Recognition of the N-acetyltransferase ArsN2 by a designed minibinder

The surface covered by this 90-residue minibinder consisted of a stretch of loops and short helices, flanked by side chains from nearby strands. It belonged to ArsN2, an arsenic resistance N-acetyltransferase from Nitrogeniibacter aestuarii.

Target sequence: MTTRRISALANLDEACRMLAAEGLPTEDLTGANPPAMFGLFEGEALVGAVGLEAHPPFGLLRSLVVASDHRGRGLAQALIQFIEREAAQAGIRRIYLLTTSAQGFFESVGYCVSLRETAPAAITRTAQFAGLCPASATLMMRAVD

Starting binder sequence: MVRYRRRSREITRRQARQVVRRFREDGGNPFHLRTERARRLVRELIREVRRRGSENAKLLAASEKDDGRVVVLFRTKSGRYRLYWYVPER

Computed backbone of the complex, before any changes:
């Protein structure tokens, strides 16, 4: 029986391979302030992942990936909805993300472009904002209630 | 003495509305300048903007961030929106 579930990841090896295959940063996932990492499973197979860096009242959504043979099935949206629920429970009222290639997708699920110059210090100090993502990446955000 | 690098750019009306909304949500009103240094920066900018352009230029939002940045939004006399930001130099 194949069921869809999202749970915290204890072992990041498979998620890191999936992220690296898409050219996404993995080097800070085990560092001094790692994000909370979650995996989407169908049966025993990991088919997607997402991370949340908690900086209440702000959060950084990062490391979102869906296995290439599982795209177009709403899995990225499911991961985002899960992260938004987790963020709300952690006292996060606004979620940020950086993207080079997926602005239209994030707009379709309720994110809007935010000016980098106005970002909170908690977000600008993150490794993603400070250097791991290119300066050309678009900052996006959404309020969470 | 803290020195600043200042930059500015024109932004859209939609972007300006977002800035005002976010600054208001962060502190209950769109103006959050907690240090005299930040207040002085904004006063000096207001004088400069009025000298160059218009007595009618309107300050819409100003925020001092925890990392020392100061972000300021004006609506200019031409009906355009200009964002200024000051980044402390190390």
């Amino acid at each position: 029986m194949t069921t869809r579930r999202i749970s915290a990841l204890a072992n990041l090896d498979e998620a890191c391979r999936m992220l690296a295959a898409e050219g996404l940063p993995t080097e800070d996932l085990t560092g001094a302030n790692p994000p909370a990492m979650f995996g989407l499973f169908e049966g025993e197979a990991l088919v997607g992942a997402v991370g949340l860096e908690a900086h209440p009242p702000f959060g950084l959504l990062r490391s979102l990936v869906v296995a290439s043979d599982h795209r177009g099935r709403g899995l990225a949206q499911a991961l985002i909805q899960f992260i938004e629920r987790e963020a709300a429970q952690a006292g996060i009222r606004r979620i940020y993300l950086l993207t080079t290639s997926a602005q239209g997708f994030f707009e379709s699920v309720g994110y809007c472009v935010s000016l980098r110059e106005t970002a909170p210090a908690a977000i600008t100090r993150t490794a993603q904002f400070a250097g791991l993502c290119p300066a050309s990446a678009t900052l996006m955000m959404r309020a969470v209630d | 003495m803290v020195r600043y690098r200042r930059r500015s750019r024109e932004i859209t009306r939609r972007q300006a509305r977002q800035v005002v909304r976010r600054f208001r949500e962060d502190g209950g009103n769109p103006f959050h300048l907690r240090t005299e240094r930040a207040r002085r920066l904004v006063r000096e900018l207001i004088r400069e903007v009025r000298r160059r352009g218009s007595e009618n230029a309107k300050l819409l939002a100003a925020s001092e961030k925890d990392d020392g940045r100061v972000v300021v939004l004006f609506r200019t006399k031409s009906g355009r929106y200009r964002l200024y930001w000051y980044v402390p130099e190390r």

The binder's first helix lay against target residues R94, M141, V113 and L115, while its sheet and an adjoining loop faced the segment from E117 to T124. All structures were computed, and the effect of each change was judged from the predicted interface rather than measured. Each mutant was built from, and compared with, the best sequence so far, called the working design.

1. R9S was paired with a second change in the sheet, giving R9->S/V71->Y. R9 had formed a salt bridge with target E117, and V71 had grazed E117 and T118. Predicted affinity was far lower, and no reliable complex emerged. Loss of the charge pair or crowding by tyrosine could have been responsible.

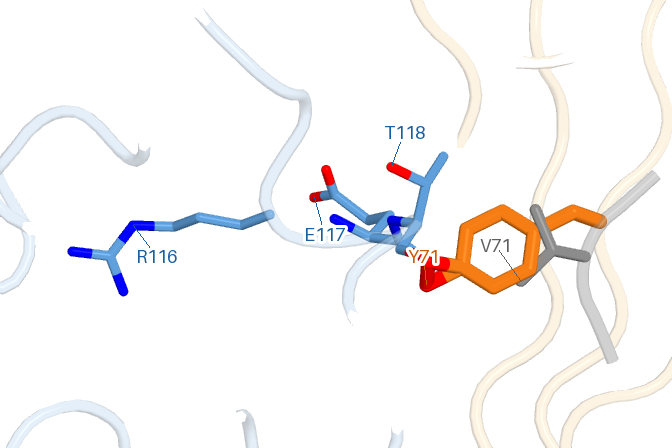
V71->Y near target R116, E117 and T118, with the old side chain in gray, the new one in orange and target residues in blue. These views use one predicted model apiece and draw its polar contacts as dashes; the text counts only contacts that most of the models share.

2. S63->N/K65->F altered the second strand, where S63 had no lasting target contact and K65 hydrogen-bonded to the backbone of target T118. The mutant was predicted to improve binding and became the working design. F65 rested on target T118, A119 and P120, while binder R22 gained hydrogen bonds to Y96, S114 and T118. Aromatic rings pack well against proline and N63 stayed out of contact, so F65 was the likelier contributor, although neither change was tested alone.

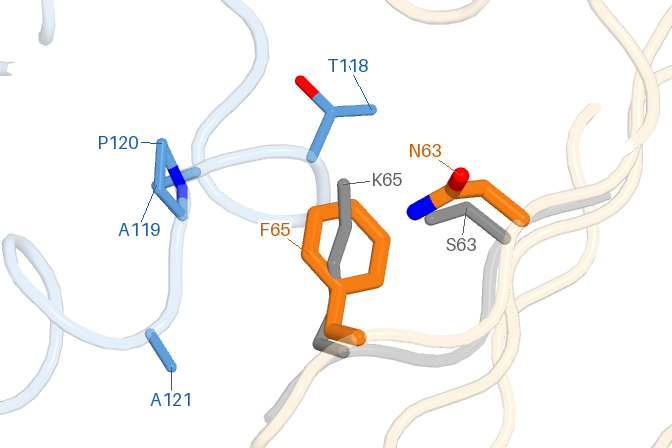
K65->F and S63->N, with target T118, A119, P120 and A121.

3. Q15->V/Q18->Y/E25->K changed the first helix. Q15 had touched target L115, Q18 had met M141 and hydrogen-bonded to the V113 backbone, and E25 had paired with R94. The combination was expected to reduce affinity greatly, and the binder could not be placed with confidence. A lost hydrogen bond and a positive charge facing arginine were both plausible causes.

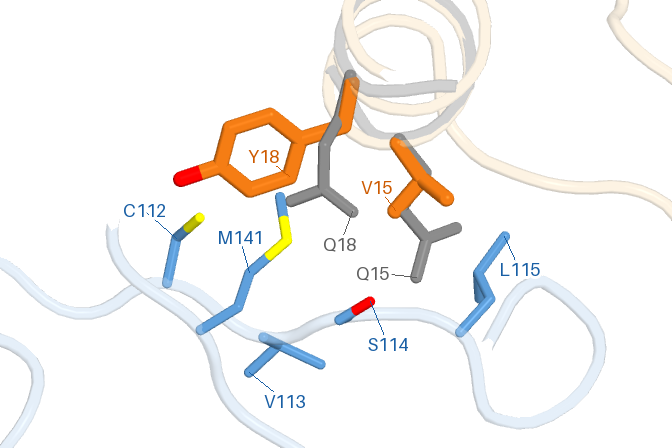
Q18->Y and Q15->V, overlaid on the earlier design's pose, near target V113, L115 and M141.

4. R22->L replaced a first-helix arginine that lay against target R94 and M141 and hydrogen-bonded to Y96, S114 and T118. Predicted affinity was much higher, and the change was kept. Leucine gave up the hydrogen bonds but retained the packing, and binder V19 now reached target T118. The site probably favored a nonpolar side chain that spared it a partly buried positive charge beside R94.

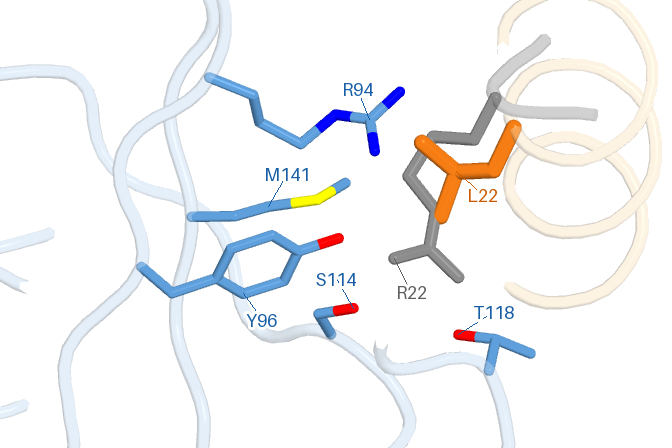
R22->L among target R94, Y96, S114, T118 and M141.

5. V19->F/W85->K changed a helix residue touching target T118 and a fourth-strand residue lying against E117. The mutant was predicted to impair binding severely and gave no dependable pose. Phenylalanine may have been too large for the space at T118, though the lysine's effect could not be separated.

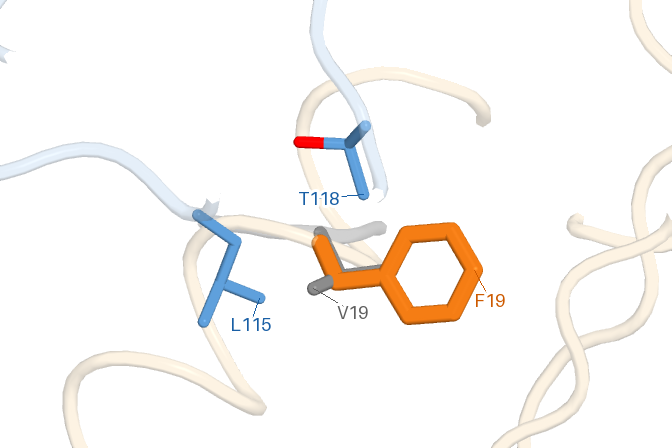
V19->F beside target L115 and T118.

6. R37->A shortened a second-helix side chain that had no persistent target contact. Predicted affinity was about the same, and the change was not retained. Alanine also stayed clear of the target, as expected for a position outside the interface.

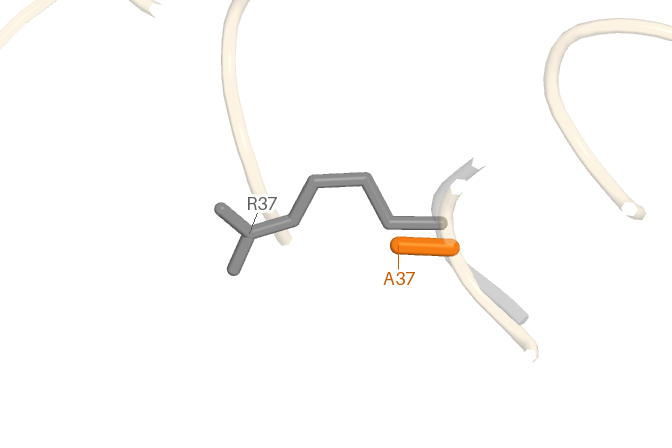
R37->A, with no target residue near enough to show.

7. T76->E/S78->D put acids in the third strand and the following loop, where neither original residue had engaged the target steadily. The pair was expected to leave affinity essentially unchanged, and the working design stood. Neither acid found a partner, suggesting that the charges were too remote to matter.

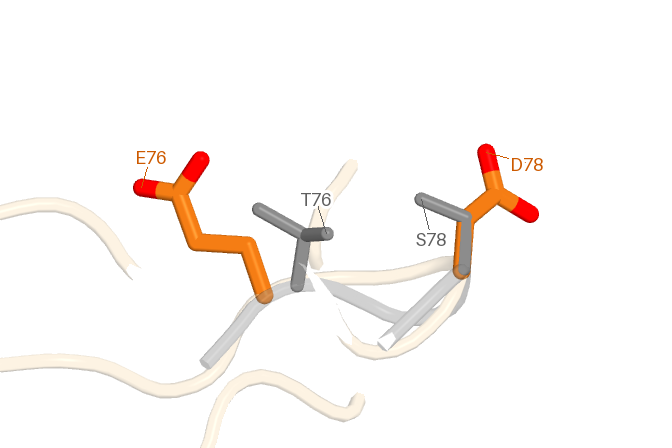
T76->E and S78->D, with no target residue within drawing range.

8. I11->T/D67->L altered two loop residues. I11 had rested on target L115, while D67 had touched A121 and hydrogen-bonded to T124. Predicted affinity was far lower, with no trustworthy pose. Either change could have spoiled a local match, since threonine offers less nonpolar surface and a leucine side chain cannot form hydrogen bonds.

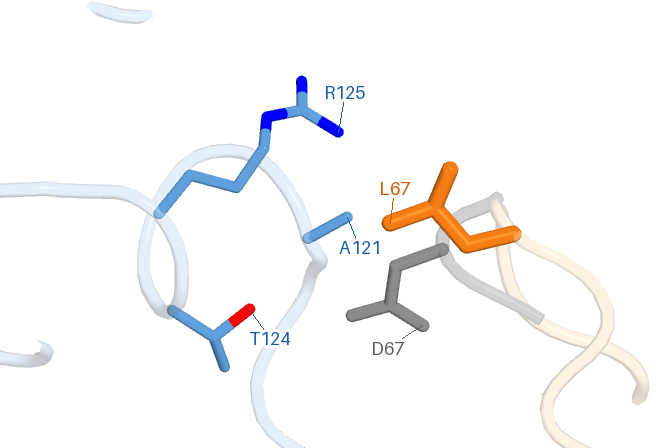
D67->L near target A121, T124 and R125.

9. G27->A/W85->A/Y86->F changed the first helix and fourth strand. Of the three residues, only W85 had a steady target contact, with E117. The mutant was expected to enhance affinity, and all three changes were carried forward. A85 still touched E117, and binder V71 now packed there too. Removing the bulky ring may have let the sheet settle, or alanine may have stabilized the helix, but no single change could be credited.

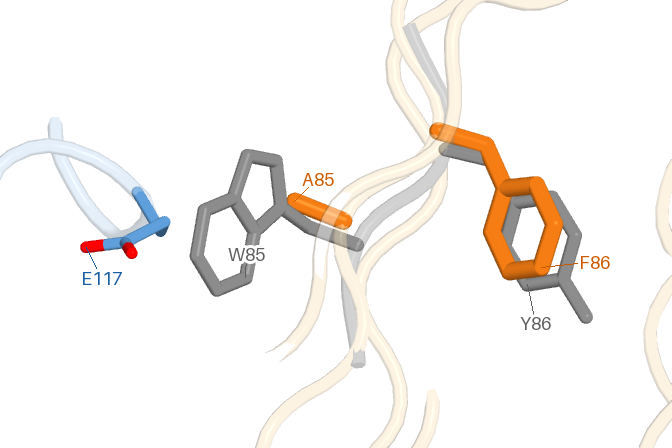
W85->A and Y86->F, with target E117.

10. E25->H replaced a first-helix glutamate that formed a salt bridge with target R94. It was predicted to impair binding greatly. Histidine made no lasting contact, binder D26 lost its hold on target R94 and F58, and binder V19 left T118. The glutamate therefore appeared to anchor a whole stretch of helix.

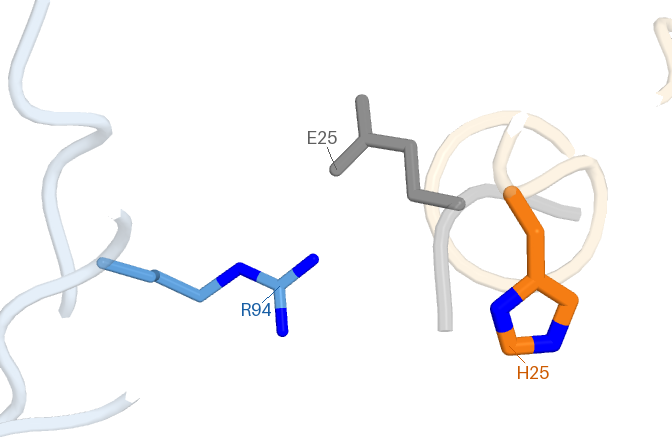
E25->H near target R94.

11. E25->K reversed the charge of the same partner of target R94. Predicted affinity was much lower. Lysine found no steady contact, and binder V19 and D26 lost the same interactions as with histidine. The resemblance suggested that the missing acid mattered more than any added repulsion, and this change alone might have accounted for mutant 3.

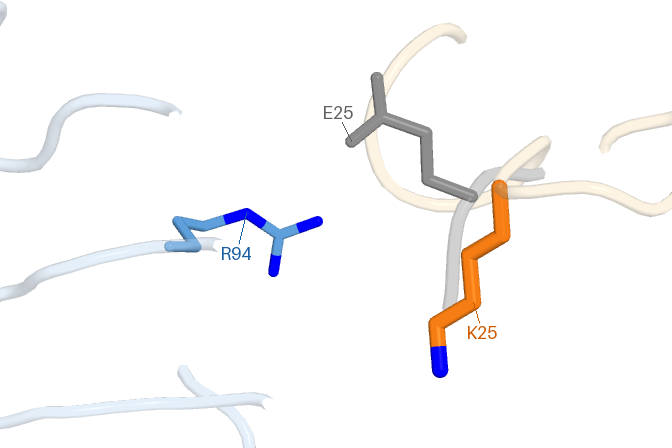
E25->K near target R94.

12. L22->E introduced an acid where leucine had packed against target R94 and M141. It was expected to reduce affinity. Glutamate touched R94 without forming a salt bridge and lost M141. Binder Q18 also parted from target V113 and M141, and binder V71 from E117. Despite the nearby arginine, this position seemed to prefer a hydrocarbon to a charge of either sign.

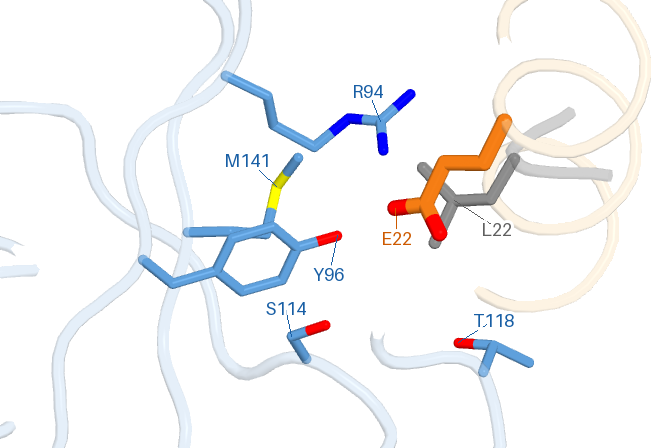
L22->E among target R94, Y96, S114, T118 and M141.

13. F65->I/L83->Y changed two sheet residues, the first lying on target T118 and P120 and the second on E117. Predicted affinity was far lower. I65 kept only T118, while Y83 touched L115 and hydrogen-bonded to E117. New salt bridges joined binder R7 to target E117 and binder E25 and D26 to target R93, but binder R9 lost E117 and Q15 lost L115. The interface had apparently shifted, and its new polar contacts may not have repaid the lost packing.

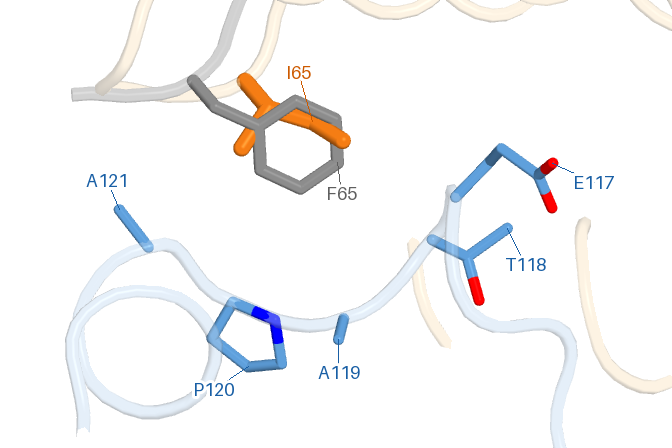
F65->I beside the target segment from E117 to A121.

14. V19->W/L22->W/D67->H enlarged three side chains. V19 had contacted target T118, L22 had met R94 and M141, and D67 had engaged A121 and T124. The mutant was predicted to impair binding severely, and no convincing complex was obtained. Two tryptophans a helical turn apart probably overfilled the interface, although histidine could also have contributed.

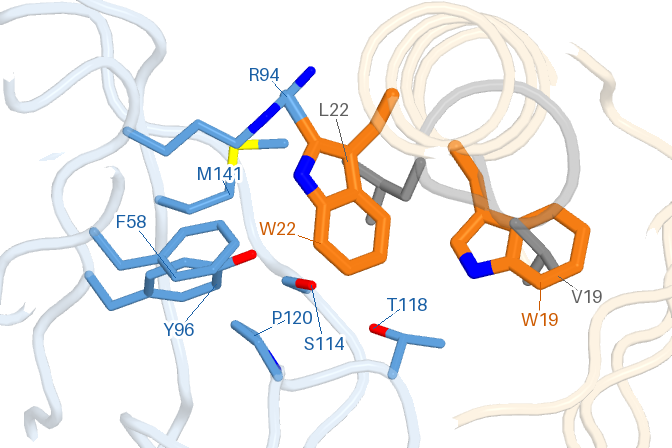
L22->W and V19->W amid target residues including R94, Y96, T118 and M141.

15. R9->G/Q15->M/F23->Y replaced the salt-bridge partner of target E117 and two helix residues resting on L115 and T118, respectively. Predicted affinity was much lower, and the binder's placement was uncertain. As in mutant 1, the loss of R9 was a possible cause, but it was not isolated in either case.

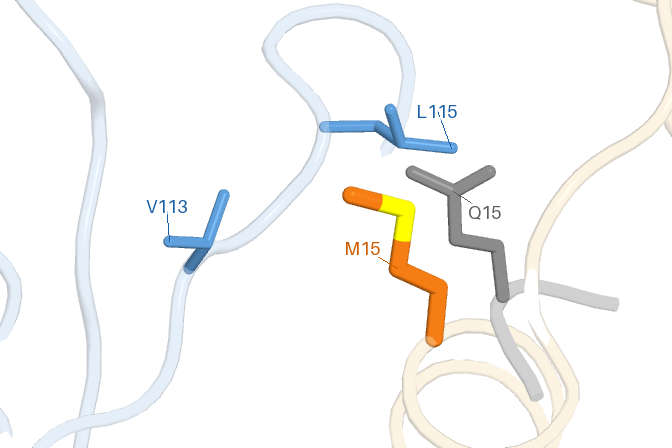
Q15->M beside target V113 and L115.

16. A85->H put a ring back where alanine had touched target E117. Predicted affinity was little changed, and alanine remained in the working design. Histidine also lay against E117, and binder Q18 gained a hydrogen bond to the target L115 backbone. The position thus seemed to tolerate a medium-sized side chain as well as a small one.

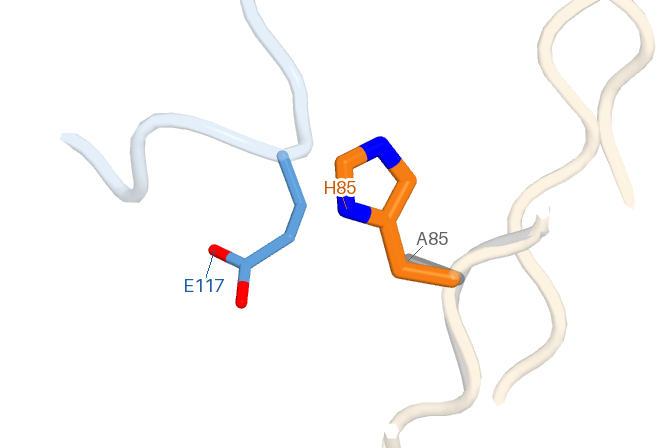
A85->H beside target E117.

17. Q18->N/D66->Y shortened the helix residue that reached target M141 and the V113 backbone, and replaced a loop aspartate that only brushed A121. The pair was expected to reduce affinity. N18 made no stable contact, and Y66 merely skimmed A121 and R125. Asparagine, one methylene shorter, probably could not span the gap, though an effect of tyrosine was not excluded.

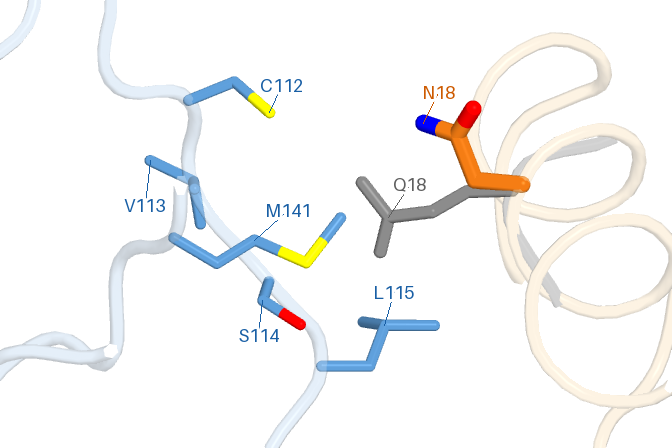
Q18->N near target V113, L115 and M141.

18. V19->Q/L22->Q placed amides where valine had packed against target T118 and leucine against R94 and M141. The mutant was predicted to impair binding greatly. Both glutamines hydrogen-bonded to T118, and binder V71 moved from E117 to T118. However, position 22 lost M141, binder F23 lost T118, and binder D67 lost its bond to T124. The new hydrogen bonds likely failed to offset the poorer packing and the cost of stripping water from the amides.

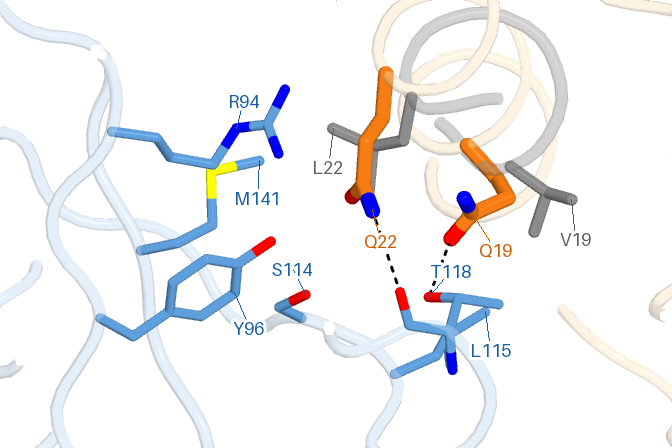
L22->Q and V19->Q amid target residues including R94, T118 and M141.

The best design overall was mutant 9, which had accumulated R22->L/G27->A/S63->N/K65->F/W85->A/Y86->F. Its complex was modelled with confidence, and its predicted affinity was far higher than that of the starting binder.

Final binder sequence: MVRYRRRSREITRRQARQVVRLFREDAGNPFHLRTERARRLVRELIREVRRRGSENAKLLAANEFDDGRVVVLFRTKSGRYRLYAFVPER

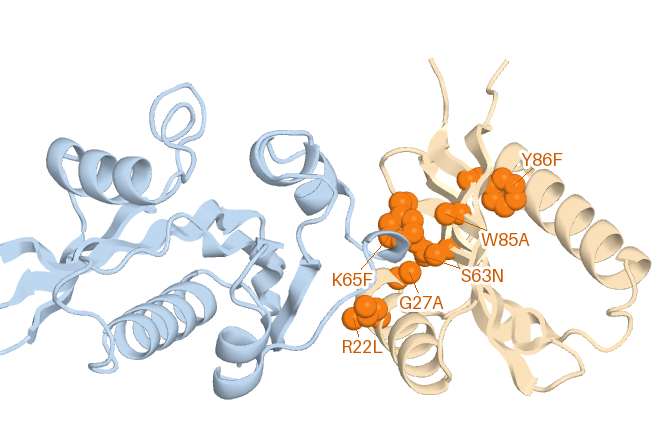
The final complex, with the target in pale blue, the binder in pale orange and side chains that differ from the start as orange spheres.

Against this surface, the predictions most clearly favored a moderately sized nonpolar side chain at binder position 22, against target R94 and M141, and an acid at position 25, pairing with R94 alongside binder D26. Evidence from combined changes also favored a small nonpolar residue at 19 against T118, an aromatic ring at 65 over P120, and the reach of glutamine at 18 toward the V113 backbone. More tentatively, it supported keeping binder R9, I11 and D67 opposite target E117, L115 and T124, respectively. Position 85 accepted alanine or histidine, and charge changes away from the interface made little difference. The predictions argued against removing the acid at 25, placing a charge at 22, crowding 19 and 22 with large rings, or trading their nonpolar packing for extra hydrogen bonds.